Q: How can a nanobody grip a site where greasy helical side chains sit among charges of both signs and the polar backbone of loops? The target is a DUF433 domain-containing protein from Leptolyngbyaceae, possibly just one domain of it.

Target sequence: MQQFTRIVCDPAVMDGRPCIRGIKGTQIAVSTVLTLMAQGRKTTEIMAAYPQLEPADLTEILAYAAWHVDRIIETPVRPM

Starting nanobody: EVQLVESGGGLVQAGGSLRLSCVASGITISTDALAWYRQPPGNERDWVATIVFDAPDYADSVKGRFTVSRDNAKNTLYLQMNSLEPEDTATYYCWDYTHDIWGQGTLVTVSS

Computed backbone of the complex, before any changes:
Amino acid sequence: MQQFTRIVCDPAVMDGRPCIRGIKGTQIAVSTVLTLMAQGRKTTEIMAAYPQLEPADLTEILAYAAWHVDRIIETPVRPM
Amino acid sequence: EVQLVESGGGLVQAGGSLRLSCVASGITISTDALAWYRQPPGNERDWVATIVFDAPDYADSVKGRFTVSRDNAKNTLYLQMNSLEPEDTATYYCWDYTHDIWGQGTLVTVSS
């Protein structure tokens, strides 16, 4: 079983979405970071927008996504 | 000298629309992570929307009704609020995550 110590799901934070651990409004959704990467944003740009991110957070975000993609299977509708 | 100032709040009937603005001065927000939060009367501050670069995101309660956007030339963050409901009544705050700066808030009241 994969262990994710930097990612938390709190029902009171961002509708319970997976976020990087933070004390104050530094909750950074895992999906937001992945979306920025998919849009071609460089790591340096992402970390500049989110100064609280550490390189290990980005590694865990990718590991989290890789672990979950094989466990929940939905067939997306392909764009025309 | 560094501040975020919200405007555009007011009284509106249910089903109506408002556009909130958050103007930044003393900093440039074009590459910042920006958010809108709201605090309903007597309640805690709730997340509404976030925008980072071209990646907007929304709380489930406002999806499809609210649109967050940014005009970098005007150094301004917007929240377009459509199909307003009485439950949207709150003080709305803009927040710059990157610099950890909050605005003073603008009150939105939605009457039934």
């Amino acid at each position: 079983m994969q262990q994710f110590t930097r990612i938390v799901c709190d029902p009171a934070v961002m509708d319970g979405r997976p976020c990087i651990r933070g004390i104050k409004g530094t909750q950074i959704a895992v999906s937001t970071v992945l979306t920025l990467m998919a849009q071609g944003r460089k790591t340096t740009e992402i970390m500049a927008a989110y100064p609280q991110l550490e390189p290990a957070d980005l590694t865990e975000i990718l590991a989290y996504a890789a672990w979950h993609v094989d466990r929940i299977i939905e067939t997306p509708v392909r764009p025309m | 000298e560094v501040q975020l100032v919200e405007s555009g709040g007011g009284l509106v009937q249910a089903g109506g629309s408002l556009r909130l603005s958050c103007v930044a001065s003393g900093i440039t927000i074009s590459t910042d992570a920006l958010a809108w939060y709201r605090q309903p009367p007597g309640n805690e501050r709730d997340w509404v929307a976030t925008i980072v670069f071209d990646a907007p995101d929304y709380a489930d309660s406002v999806k499809g009704r609210f649109t967050v956007s940014r005009d970098n030339a005007k150094n301004t963050l917007y929240l377009q609020m459509n199909s307003l409901e009485p439950e949207d009544t709150a003080t709305y705050y803009c927040w710059d995550y990157t610099h950890d700066i909050w605005g003073q808030g603008t009150l939105v009241t939605v009457s039934s």

A: It has to cover the nonpolar surface while finding partners for the polar groups it buries. All structures here are computed, and each outcome reflects how a structure prediction model rates the interface, with nothing measured. Numbering is sequential along each chain, not by an antibody scheme.

Changes are always to the binder, and each variant is compared with the parent sequence, the best design up to that point.

Q: Take F53M with Y97R. In CDR2, F53 lies against the target's L36, R41 and E45, while Y97 in CDR3 rests on target Y50. What happens?

A: The variant scores below the parent sequence. M53 keeps the same neighbours, and R97 touches I28 and Y50 while hydrogen-bonding to the T26 backbone. Trading aromatic rings for flexible chains may loosen the fit, but neither change can be blamed alone.

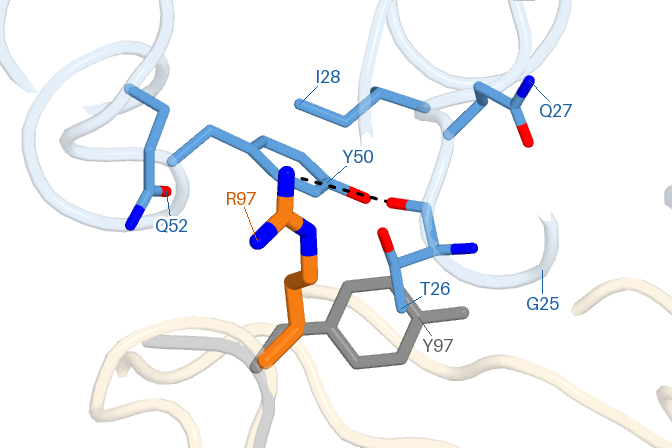
Y97R, with the old side chain in gray, the new one in orange and target residues including T26, I28 and Y50 in blue. These views use one predicted model apiece and draw its polar contacts as dashes; the text follows the consensus of the predictions, so the two can differ.

Q: D57 in CDR2 forms a salt bridge with the target's R17. What about D57L?

A: It scores far below the parent sequence, and the model finds no reliable placement for the binder. Leucine cannot pair with arginine's charge, which probably explains the loss.

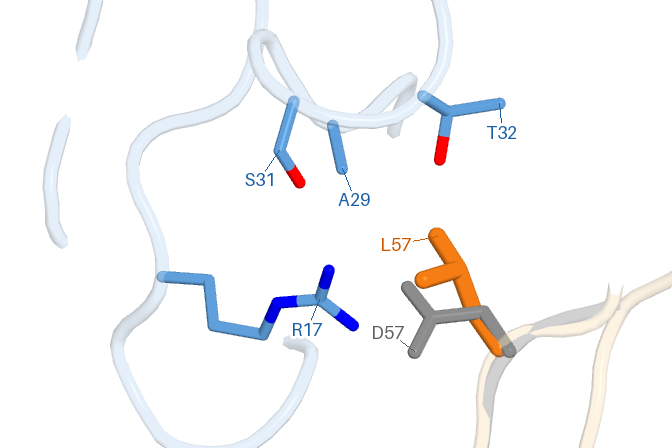
D57L laid onto the parent's pose, near target R17, S31 and T32.

Q: And D54F with D100Y? D54 pairs with target R41 and bonds to Q39 through its own backbone, while D100 in CDR3 grazes target K24.

A: This pair lands far below, with the docking uncertain. Losing the salt bridge is a plausible cause, though either bulky ring could contribute.

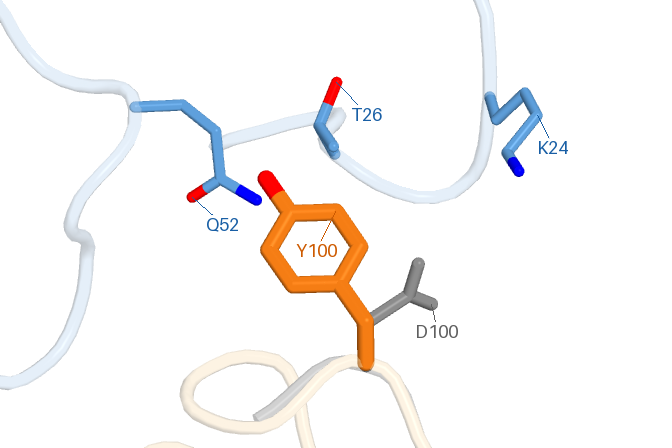
D100Y laid onto the parent's pose, beside target K24, T26 and Q52.

Q: How does Y97E with T98N fare? Y97 leans on target Y50, and T98 touches target A49 and P51, hydrogen-bonding to the A49 backbone.

A: The score falls far below the parent's, and no dependable complex emerges. Both replacements offer less nonpolar surface, which may suit this patch poorly, but their effects cannot be separated.

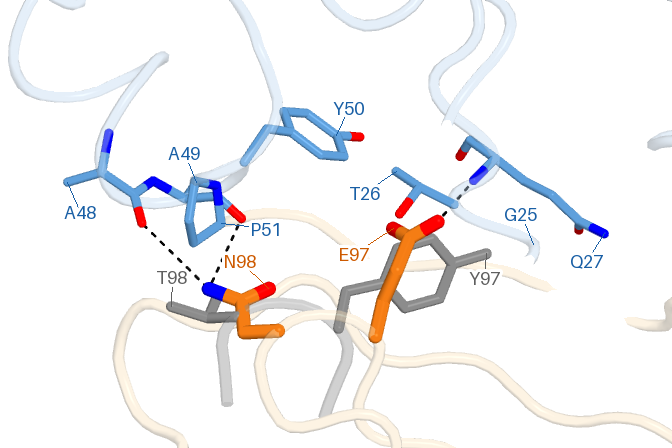
Y97E and T98N among target residues including T26, A49, Y50 and P51.

Q: Consider V52T with A59R, both in CDR2. V52 sits against target L36 and Y50, and A59 just brushes target D15.

A: The variant scores about level, so the parent sequence stays. T52 keeps valine's contacts and adds a hydrogen bond to Y50, while R59 forms a salt bridge with D15. Binder A33 gains contact with A49, and binder D60 loses its packing against D15. The new polar bonds may only repay the cost of shedding water.

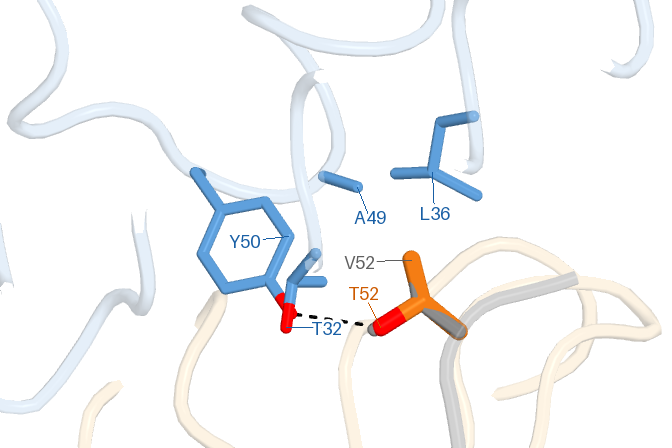
V52T beside target T32, L36, A49 and Y50.

Q: What does T98K do alone, given threonine's contacts with target A49 and P51?

A: It scores below the parent sequence. Lysine still reaches P51 but loses A49, hydrogen bond included. A short side chain seems better placed to meet that backbone.

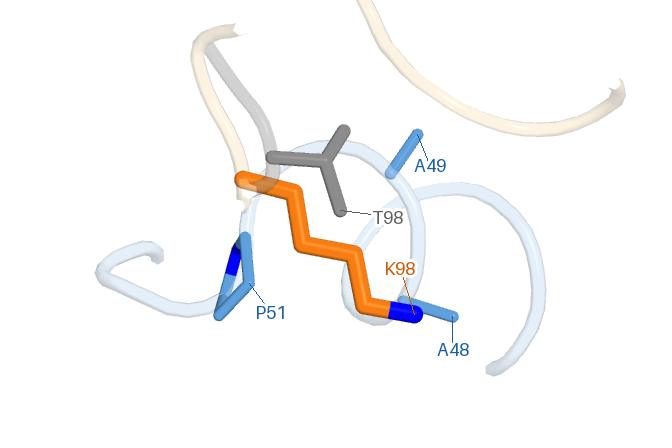
T98K near target A48, A49 and P51.

Q: Suppose Y58L comes with Y97W. Y58 in CDR2 lightly touches target R17, and Y97 has its ring against target Y50.

A: That combination scores far below, without a trustworthy binding arrangement. Tryptophan may be too bulky here, or Y58 may help support CDR2.

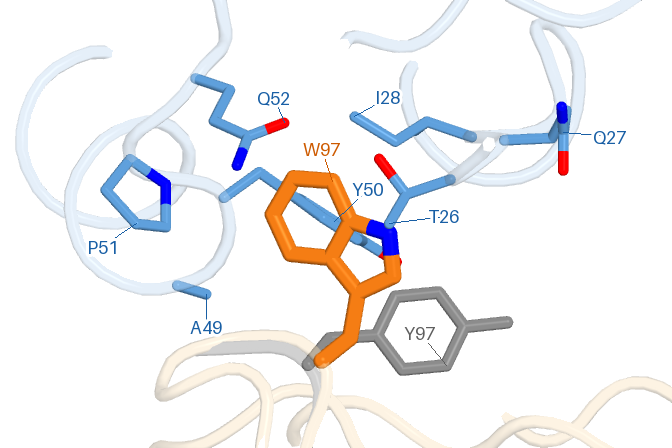
Y97W with target residues including T26, Q27, I28 and Y50.

Q: A33 in CDR1 also meets target Y50. How does A33V compare?

A: It comes in below the parent sequence, even though V33 touches both A49 and Y50 and binder V52 now reaches T32. The contacts don't explain the drop, though a branched side chain might crowd the spot.

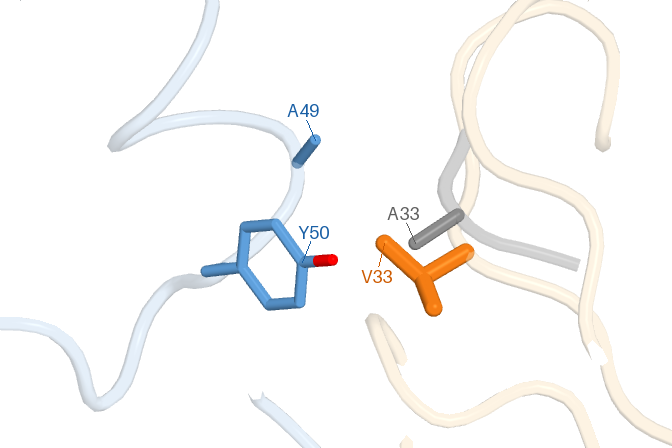
A33V next to target A49 and Y50.

Q: What of T31F with V52L? T31 in CDR1 skims target A49, and V52 contacts target L36 and Y50.

A: Together they score far below, and the model cannot settle on a pose. Both add bulk near the same part of the target, so crowding is possible from either.

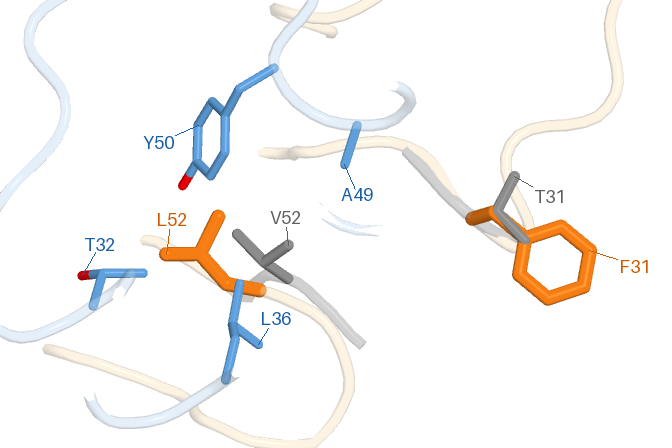
V52L and T31F laid onto the parent's pose, with target T32, L36, A49 and Y50.

Q: And T31E with D100R, where the old residues make only glancing contact with target A49 and K24, respectively?

A: This variant scores above the parent sequence and replaces it. E31 still only skims A49, while R100 lies against Q52. Binder A33 picks up A49, and framework Y37 touches T26 and bonds to the Q27 backbone, although D54 loses its salt bridge to R41. Arginine's longer reach may help CDR3 settle, but the credit belongs to the pair.

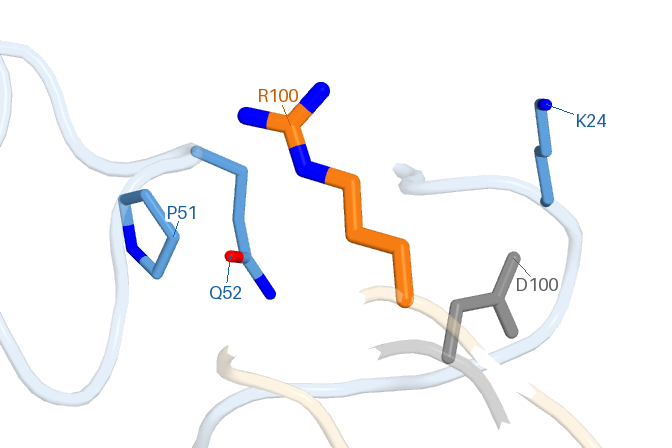
D100R near target K24, P51 and Q52.

Q: In this new parent, Y97 touches target Q27, I28 and Y50 and hydrogen-bonds to the Q27 backbone. What does Y97Q do?

A: It scores above, and becomes the parent sequence. Q97 bonds to the backbone of both T26 and Q27 and fits against G25, T26 and Y50. Binder D54 bonds to Q39 and R41 again and A55 meets L36, while the recent Y37 contacts and the A33 contact with A49 disappear. A slim, neutral amide, able to donate and accept hydrogen bonds, appears to match this loop well.

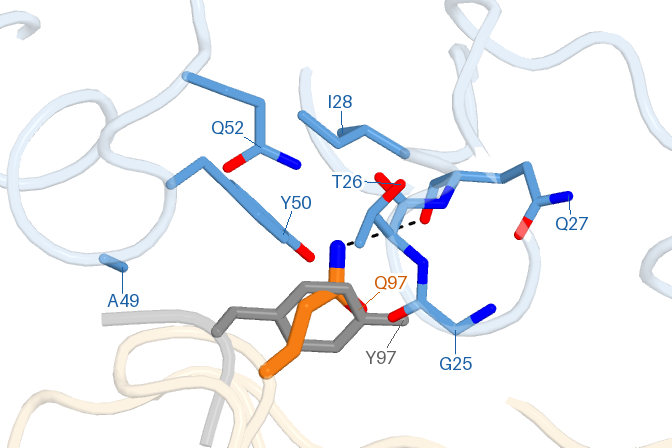
Y97Q with target residues including G25, T26, Q27 and Y50.

Q: How about V52M with Y58E? V52 nestles against target L36 and Y50, and the backbone of Y58 now bonds to target R17.

A: The result is far below the parent sequence, with no credible docking. Methionine may overfill valine's space, or losing the tyrosine ring may unsettle CDR2.

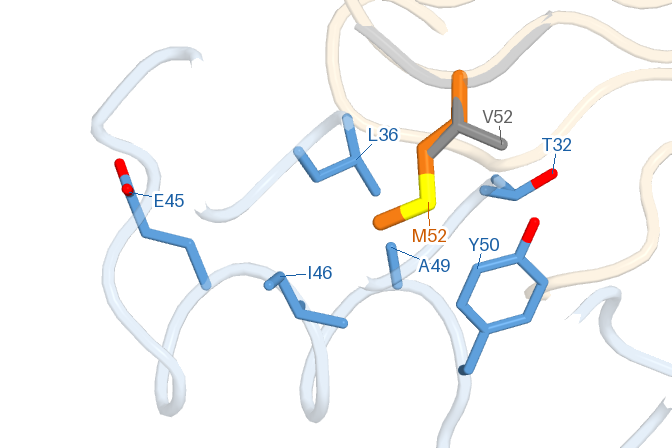
V52M among target residues including T32, L36, A49 and Y50.

Q: What if D57Y puts a ring where aspartate pairs with target R17?

A: The variant scores below its parent. Y57 rests on T32 and T35 instead, and binder Y37 and W95 reach T26 while F53 reaches A49. However, D54 loses its bonds to Q39 and R41, and A55 leaves L36. As with leucine, nonpolar bulk seems a poor substitute for the charge pair.

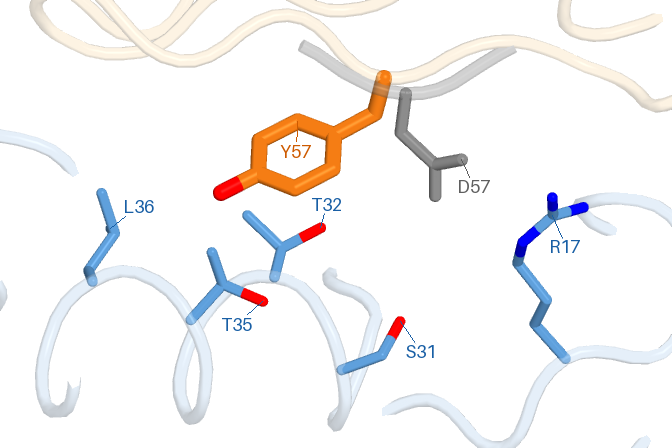
D57Y near target R17, T32, T35 and L36.

Q: Take V52L with R100A. V52 meets target L36 and Y50, and R100 now lies against target T26.

A: They score far below the parent sequence. L52 adds contact with A49, but A100 has no lasting partner. Binder F53 loses E45, and D54 lets go of Q39 and R41. Leucine may push CDR2 out of place, though the missing arginine could matter as much.

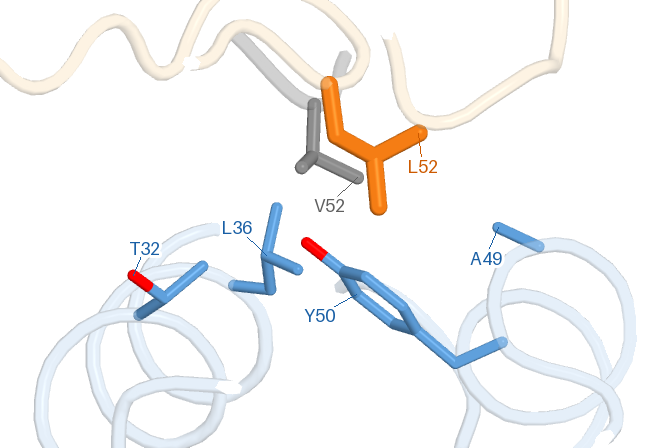
V52L beside target T32, L36, A49 and Y50.

Q: Neither T28 in the binder's CDR1 nor P56 in CDR2 keeps contact with the target. What comes of T28I with P56L?

A: The pair scores above the parent sequence and is carried forward. Neither new residue holds onto the target, and the only new proximity puts binder E31 near the like-charged E45. The contacts don't account for the gain, though a shift in loop shape might.

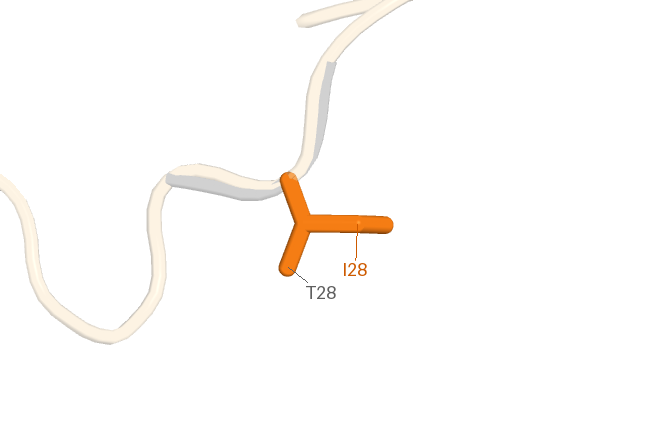
T28I in the binder, with no target residue close enough to be drawn.

Q: Q97 touches target T26 and Y50 and bonds to the T26 and Q27 backbone. What about Q97L?

A: It scores far below the parent sequence. Leucine is similar in size and still touches T26 and Y50, but the hydrogen bonds vanish. That suggests filling this space is not enough, and the loop's backbone needs a polar partner.

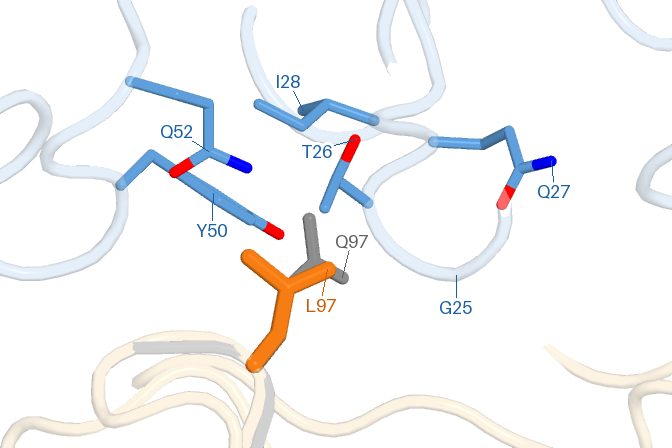
Q97L with target residues including T26, Q27 and Y50.

Q: Which design comes out best overall?

A: The one carrying T28I, T31E, P56L, Y97Q and D100R. It scores far above the starting nanobody, with a confidently predicted interface.

Final sequence: EVQLVESGGGLVQAGGSLRLSCVASGIIISEDALAWYRQPPGNERDWVATIVFDALDYADSVKGRFTVSRDNAKNTLYLQMNSLEPEDTATYYCWDQTHRIWGQGTLVTVSS

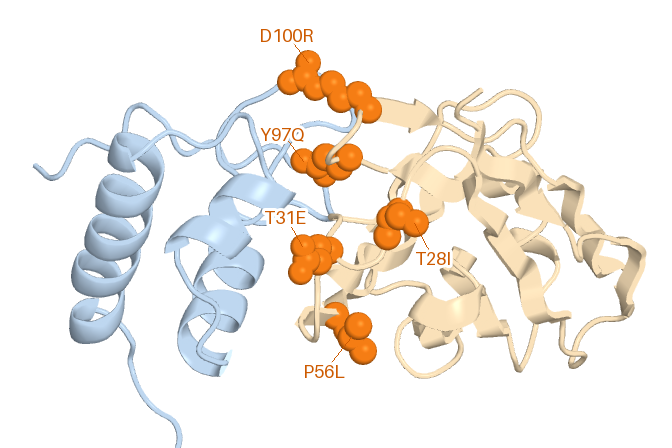
The whole final complex, with the target pale blue, the binder pale orange and side chains that differ from the start as orange spheres.

Q: What does this target want from a binder?

A: The predictions favor a compact nonpolar centre with well-placed polar partners around it. Binder A33, V52, F53 and A55 cover the patch around target L36 and Y50, and framework W47 covers M14. Position 33 does better as alanine than valine. Every variant enlarging V52 scores far lower, though always with a second change.

At the edges, the predictions favor aspartate at 57 for target R17 and, less certainly, at 54 for R41. In CDR3, they favor glutamine at 97 for the T26 and Q27 backbone, and threonine at 98 for the A49 backbone. R100, I28, E31 and L56 are worth keeping, though their individual contributions are unresolved.

The things to avoid are extra bulk in the centre and greasy replacements for D57 or Q97. More contacts alone do not guarantee better predicted binding.